Side-chain replacements in an antibody against a DUF2442 protein

The antibody Fv in this tutorial covers a surface of short helices, loops and a stretch of strand on a DUF2442 domain-containing protein from Cylindrospermopsis. All structures and binding effects described here are computed, and none has been measured in a laboratory.

Target sequence: MIRVFTVVAESDFHLILRFSNDEKRRFDMRPYLDMTVFQPLKNPGFFGLASVNYGTVVWPGEIDIAPETLYELSVRLPG

Starting design: VH: EVQLVQSGAEVKKPGESLKISCKGSGYNLIISLIGWVRQMPGKGLEWMGIIYIGEGVIRYSPSFQGQVTISADKSITTAYLQWSSLKASDTAMYYCARIRDAFAFDYWGQGTLVTVSS VL: DIVMTQTPLSSPVTLGQPASISCRSSQSLDENEDDTYLSWLQQRPGQPPRLLIYDASNRFSGVPDRFSGSGAGTDFTLKISRVEAEDVGVYYCMQSFSPDVTFGGGTKVEIK

In silico complex, binder last:
Amino acid sequence: MIRVFTVVAESDFHLILRFSNDEKRRFDMRPYLDMTVFQPLKNPGFFGLASVNYGTVVWPGEIDIAPETLYELSVRLPG
Amino acid sequence: EVQLVQSGAEVKKPGESLKISCKGSGYNLIISLIGWVRQMPGKGLEWMGIIYIGEGVIRYSPSFQGQVTISADKSITTAYLQWSSLKASDTAMYYCARIRDAFAFDYWGQGTLVTVSS
Amino acid sequence: DIVMTQTPLSSPVTLGQPASISCRSSQSLDENEDDTYLSWLQQRPGQPPRLLIYDASNRFSGVPDRFSGSGAGTDFTLKISRVEAEDVGVYYCMQSFSPDVTFGGGTKVEIK
């Protein structure tokens, strides 16, 4: 089961992630910001509050995204 | 109308601790982002970090990570900025401000002047 | 980090004449399709900052129409069509495109 170990929110609604398989990946959240559940994330300050809980990315207000989605739709980075 | 009221001016010596406050009133500030901004004498504005008061979730500016502690008490709609050991270089005006949907700092506290001198 | 560069550093202006303040960002502030994450703040002497312009060109509530903002991408301008005595102060641009907010260095407007 793939899990997220670390997250850093960066500019333009991107996440830098490290997964349980030691891969570093960059996830583009922009395609999903119009979904009702993710509407609060359109505020960059709120988006910047991303943290890891229960092996995935969570924001205030119980907003989360599945770790498999983050893994499958992200781009692998060096390191 | 939204109001942010900060605690009063402080005069401190190097090495002392300090906790200053920013109390919000008006709309639903418990679901608001509150930012802290430093202005050193005669200088510009520096972003220190933000807090989501309702859950106490914090993001620090990289320049201030480990230098200060941001916290909140949601029961009284209050954000805090805290130093464990003040330095003379911490002498500045400190503002809190509300951050809205457009990520604009739309309402500002009156400021808290902190003076650290031997 | 996004660097915000303001010019001029000081703008002495004759009362009733226009003033123009430039802000340049080290990267584009409008790459999402709907928003431009650029704001302008005014700080009068001895007062906290206040919001003038958000989203590059939208006046905040209560801001006189002599203040206007324009620009896109990396280049932004604040204009005061006719400077009044109450407009003395320091003006800051601010980017919120990144969760790590940065400010311009400020432009002092003063009456000569």

HC and LC mark the antibody's heavy and light chains, each numbered sequentially. Every trial makes one replacement in the parent, the best design up to that point, and is compared with it.

1. Q: LC E31, in CDR-L1, lies near the like charge of target D12. What does LC E31→L do?

A: It is computed to be favorable and is carried forward. The leucine rests against target F13, R30 and L33, while target K42 gains a salt bridge to LC D35 and a backbone hydrogen bond to LC Y37. Relief of repulsion and added nonpolar contact may each contribute.

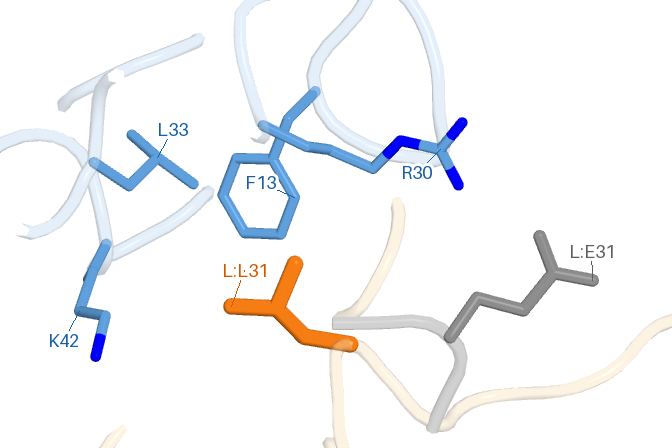
LC E31→L near target F13, R30, L33 and K42, with the old side chain in gray, the new one in orange and target residues in blue. Only one of the repeated predictions is pictured each time, with dashes for its possible hydrogen bonds; the discussion ignores those that don't recur across predictions.

2. Q: Its neighbor LC D30 has no lasting contact with the target. How does LC D30→V fare?

A: It ranks lower, so the aspartate stays. Valine makes no lasting contact either. Elsewhere, LC N32 gains a hydrogen bond to the backbone of target R30 and HC F103 leaves target N43, shifts that do not clearly explain the result.

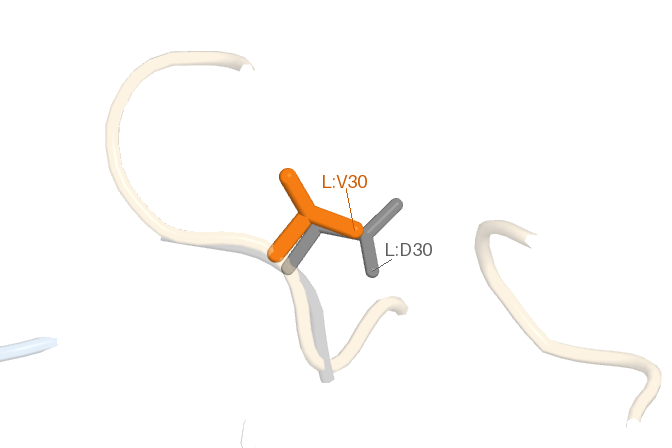
LC D30→V, with no target residue near enough to be drawn.

3. Q: LC P99, in CDR-L3, sits against target E10 and G48. What follows from LC P99→A?

A: The variant is predicted to bind more weakly. Alanine only grazes target P44, G45 and G48. The proline ring probably fills this spot better and may also hold the loop in shape.

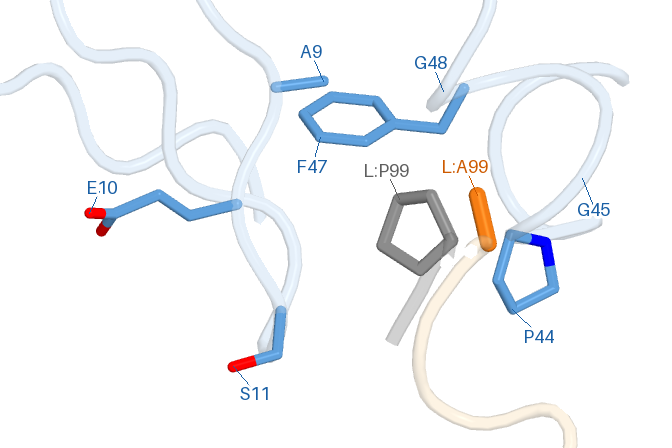
LC P99→A among target E10, P44, G45 and G48.

4. Q: HC L33, in CDR-H1, lies on the helical target residues G45 and F46. What is the effect of HC L33→V?

A: It is expected to reduce affinity sharply. The complex cannot be modelled reliably, so the new contacts are unknown. The shorter valine plausibly fails to reach the helix.

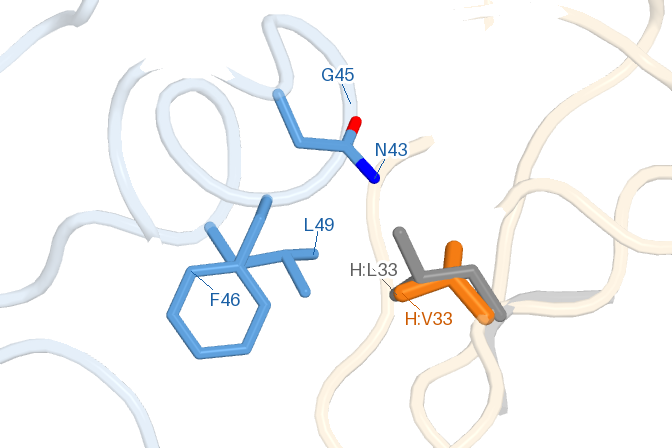
HC L33→V with target N43, G45, F46 and L49.

5. Q: HC I58, in CDR-H2, only brushes target L49. Where does HC I58→T rank?

A: It ranks higher and becomes the parent. Threonine brushes the same residue, and HC L33 loses its contact with target G45. The contacts leave this gain unexplained.

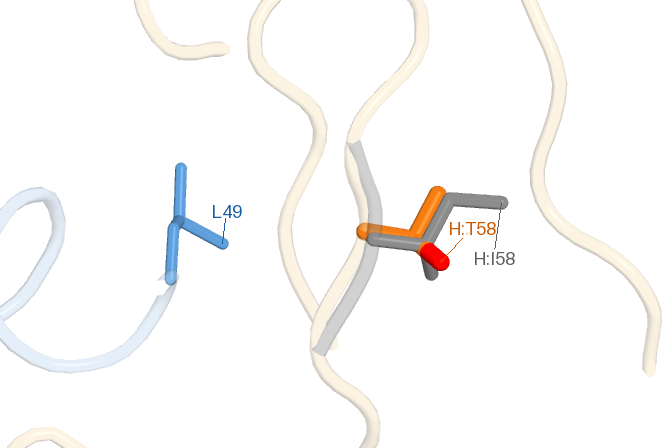
HC I58→T beside target L49.

6. Q: LC L31 rests against target F13, R30 and L33. What happens with LC L31→D?

A: This is computed to be unfavorable. Aspartate makes only glancing contact with target D12 and F13, and the salt bridge and hydrogen bond to target K42 disappear. Like the original glutamate, it seems ill suited to a nonpolar patch beside an acid.

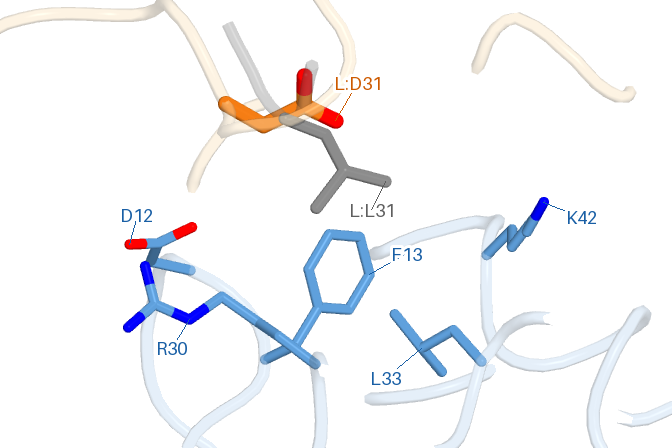
LC L31→D with target D12, F13, R30, L33 and K42.

7. Q: LC S96, in CDR-L3, hardly reaches target P44. How does LC S96→Y compare?

A: It ranks about level with the parent, which is retained. Tyrosine lies across target N43, P44 and G45, hydrogen bonding to N43 and the G45 backbone. However, HC F103 loses contact with target N43 and P44, so the gains and losses may cancel.

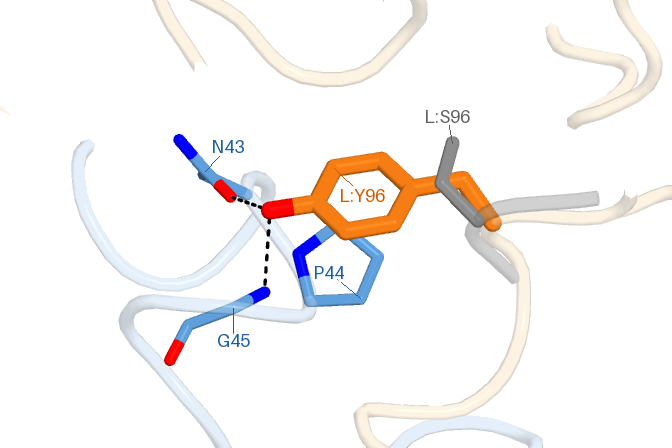
LC S96→Y with target N43, P44 and G45.

8. Q: HC Y52, in CDR-H2, leans on target F46 and P60. What comes of HC Y52→R?

A: The variant is expected to be a weaker binder. Arginine reaches the same residues, but HC E55 loses its hydrogen bond to the backbone of target G61. An aromatic ring likely suits the phenylalanine and proline better than a flexible, charged chain does.

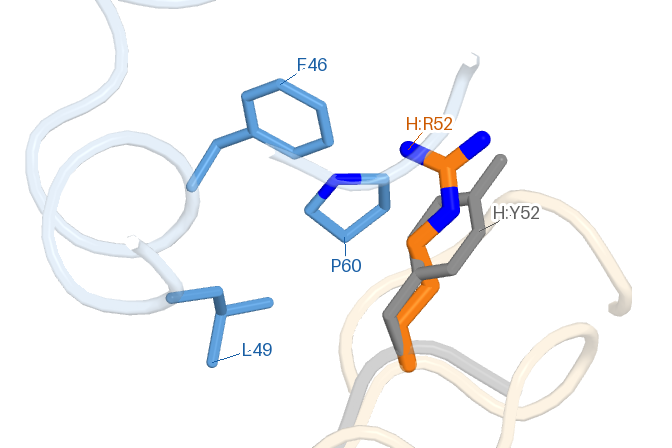
HC Y52→R with target F46, L49 and P60.

9. Q: LC L31 still meets target F13, R30 and L33. What about the uncharged replacement LC L31→T?

A: It is predicted to bind more weakly, and leucine remains. Threonine merely skims target D12, and the bonds to target K42 are lost again. Since glutamate, aspartate and threonine all trail leucine, this position appears to need nonpolar bulk as well as freedom from negative charge.

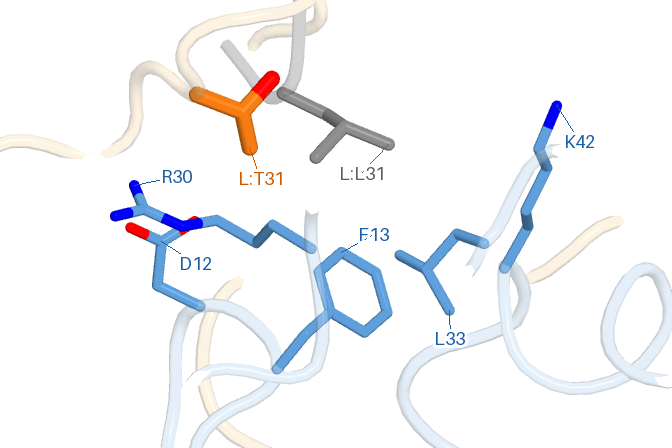
LC L31→T with target D12, F13, R30, L33 and K42.

10. Q: HC D101, in CDR-H3, makes faint contact with target N43. What does HC D101→Y bring?

A: It ranks far lower. No dependable model of the complex emerges, so contacts cannot supply a reason. The aspartate may support the loop's shape, or there may be no room for tyrosine.

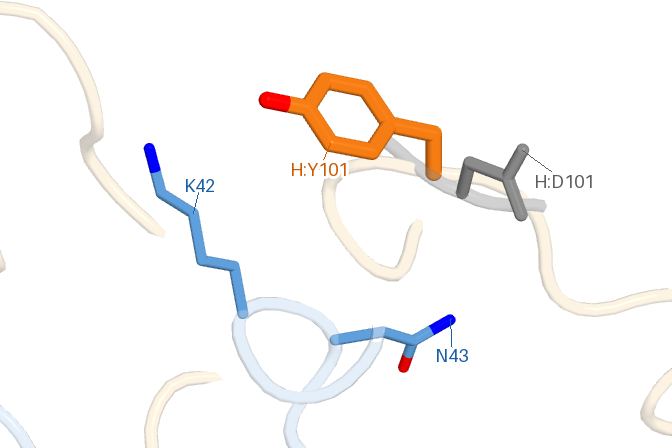
HC D101→Y near target K42 and N43.

11. Q: HC F103, also in CDR-H3, covers target N43, P44 and G45. How does HC F103→A fare?

A: It is expected to enhance affinity and joins the parent. Alanine has only slight contact with target N43 and P44, so added packing is not the explanation. Perhaps the large ring crowds this part of the interface.

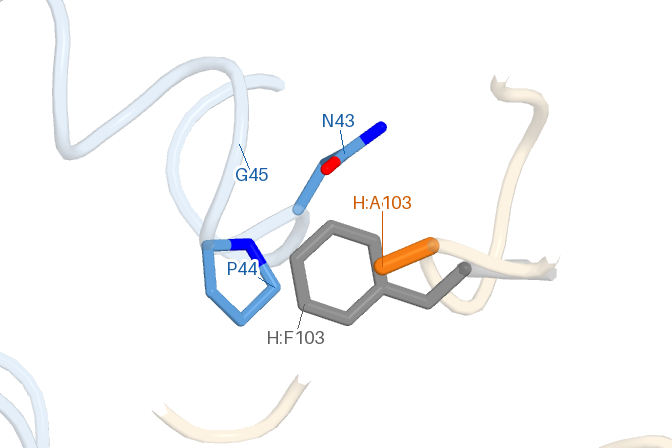
HC F103→A with target N43, P44 and G45.

12. Q: LC Y37, in CDR-L1, contacts target F13 and P44 and hydrogen bonds to the backbone of target K42. What results from LC Y37→W?

A: The replacement is computed to be strongly unfavorable. Of those contacts, tryptophan keeps only target P44. LC L31 also parts from target R30 and L33, and LC D35 loses its salt bridge. The wider ring, lacking a hydroxyl, seems to unsettle the loop's fit.

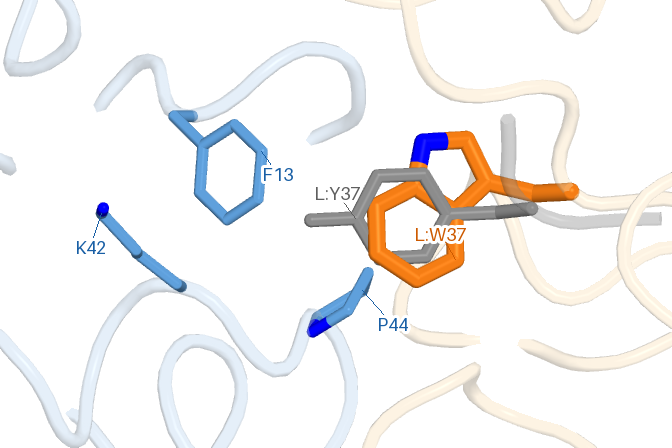
LC Y37→W with target F13, K42 and P44.

13. Q: HC R59, in CDR-H2, lies against target G48 and hydrogen bonds to the backbone of target A9 and G48. What is the effect of HC R59→S?

A: A much weaker binder is expected. Serine just reaches target G48 and L49 and makes no such bonds. It is probably too short to bridge strand and helix as arginine does.

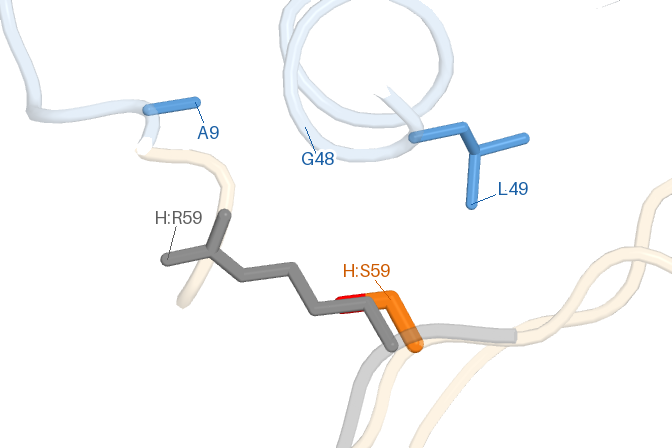
HC R59→S with target A9, G48 and L49.

14. Q: LC P99 now sits against target A9, E10 and G48. Where does LC P99→R rank?

A: It ranks much lower, and proline is kept. The new arginine contacts target A9 and hydrogen bonds to its backbone, while HC R59 loses its bonds to target A9 and G48. It may displace HC R59 on top of sacrificing, as alanine does, the fit of the proline ring.

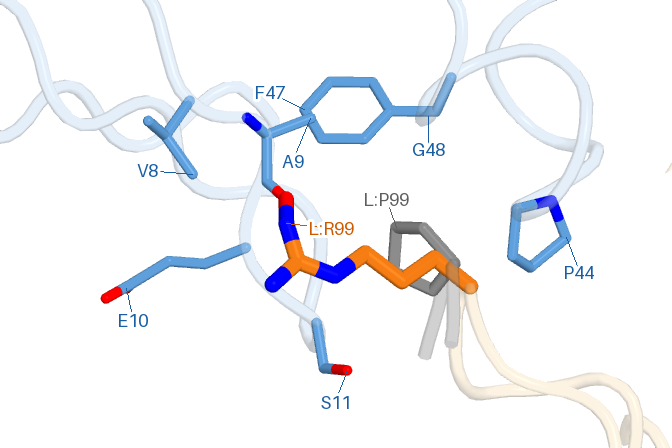
LC P99→R among target A9, E10, S11 and G48.

15. Q: HC R100, in CDR-H3, hydrogen bonds through its own backbone to target N43. What does the charge reversal HC R100→D do?

A: The variant is predicted to bind more tightly and becomes the parent. The backbone bond persists, so direct contacts do not account for the difference. Loop conformation or longer-range electrostatics could be involved.

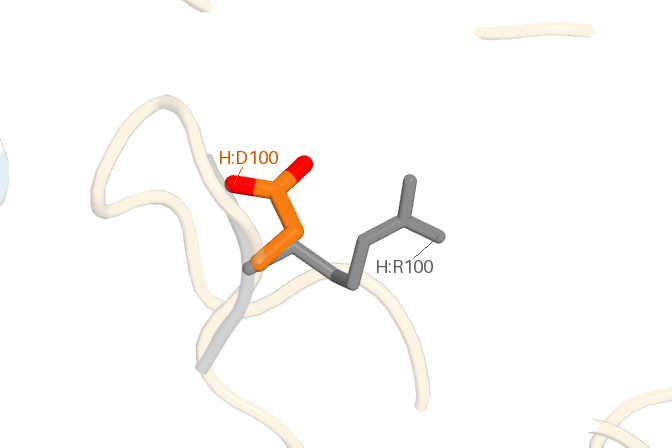
HC R100→D, with no target residue near enough to be drawn.

16. Q: Next to it, HC I99 lightly touches target N43. What follows from HC I99→M?

A: It is computed to be favorable and is kept. Methionine grazes target N43 and G45, while HC I50 loses contact with target G45. An unbranched chain may settle more easily here, though the contacts offer little evidence.

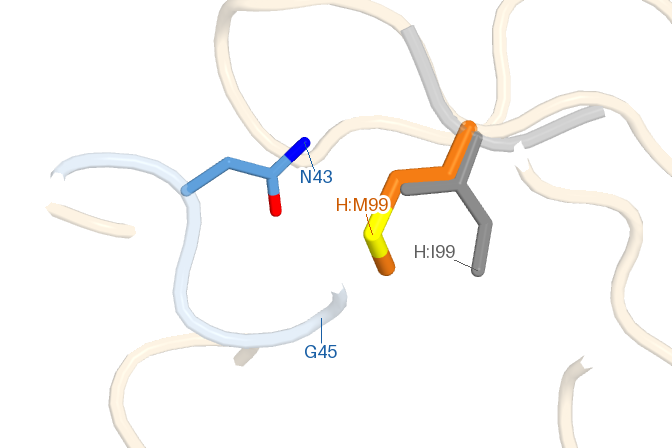
HC I99→M with target N43 and G45.

The best design of the series carries HC I58→T/I99→M/R100→D/F103→A and LC E31→L. It ranks far higher than the starting design, and its interface is predicted with confidence.

Final design: VH: EVQLVQSGAEVKKPGESLKISCKGSGYNLIISLIGWVRQMPGKGLEWMGIIYIGEGVTRYSPSFQGQVTISADKSITTAYLQWSSLKASDTAMYYCARMDDAAAFDYWGQGTLVTVSS VL: DIVMTQTPLSSPVTLGQPASISCRSSQSLDLNEDDTYLSWLQQRPGQPPRLLIYDASNRFSGVPDRFSGSGAGTDFTLKISRVEAEDVGVYYCMQSFSPDVTFGGGTKVEIK

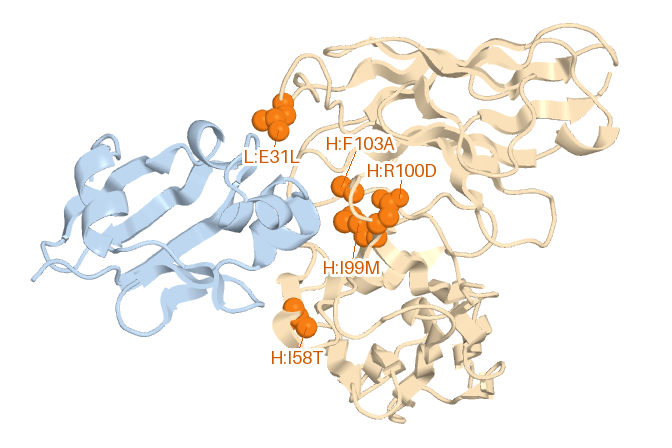
The final complex, with the target in pale blue, the antibody in pale orange and the side chains that differ from the start as orange spheres.

Against this target, the predictions favor well-fitted nonpolar side chains combined with hydrogen bonds to the target's backbone. On the light chain, that means leucine at LC 31 over target F13, R30 and L33, tyrosine at LC 37 reaching the backbone of target K42, and proline at LC 99 beside the strand. The salt bridge from LC D35 to target K42 accompanies this arrangement but is not tested on its own. On the heavy chain, they favor leucine at HC 33 on target G45 and F46, tyrosine at HC 52 on target F46 and P60, and arginine at HC 59 spanning target A9 and G48.

Around target N43 to G45, extra aromatic bulk brings no predicted benefit. The preferred residues there are HC M99, D100, D101 and A103, while HC T58 and LC D30 are favored elsewhere despite little direct contact. The predictions argue against acidic or small polar residues at LC 31, shorter side chains at HC 33 or HC 59, tryptophan at LC 37, tyrosine at HC 101, and arginine at HC 52 or LC 99.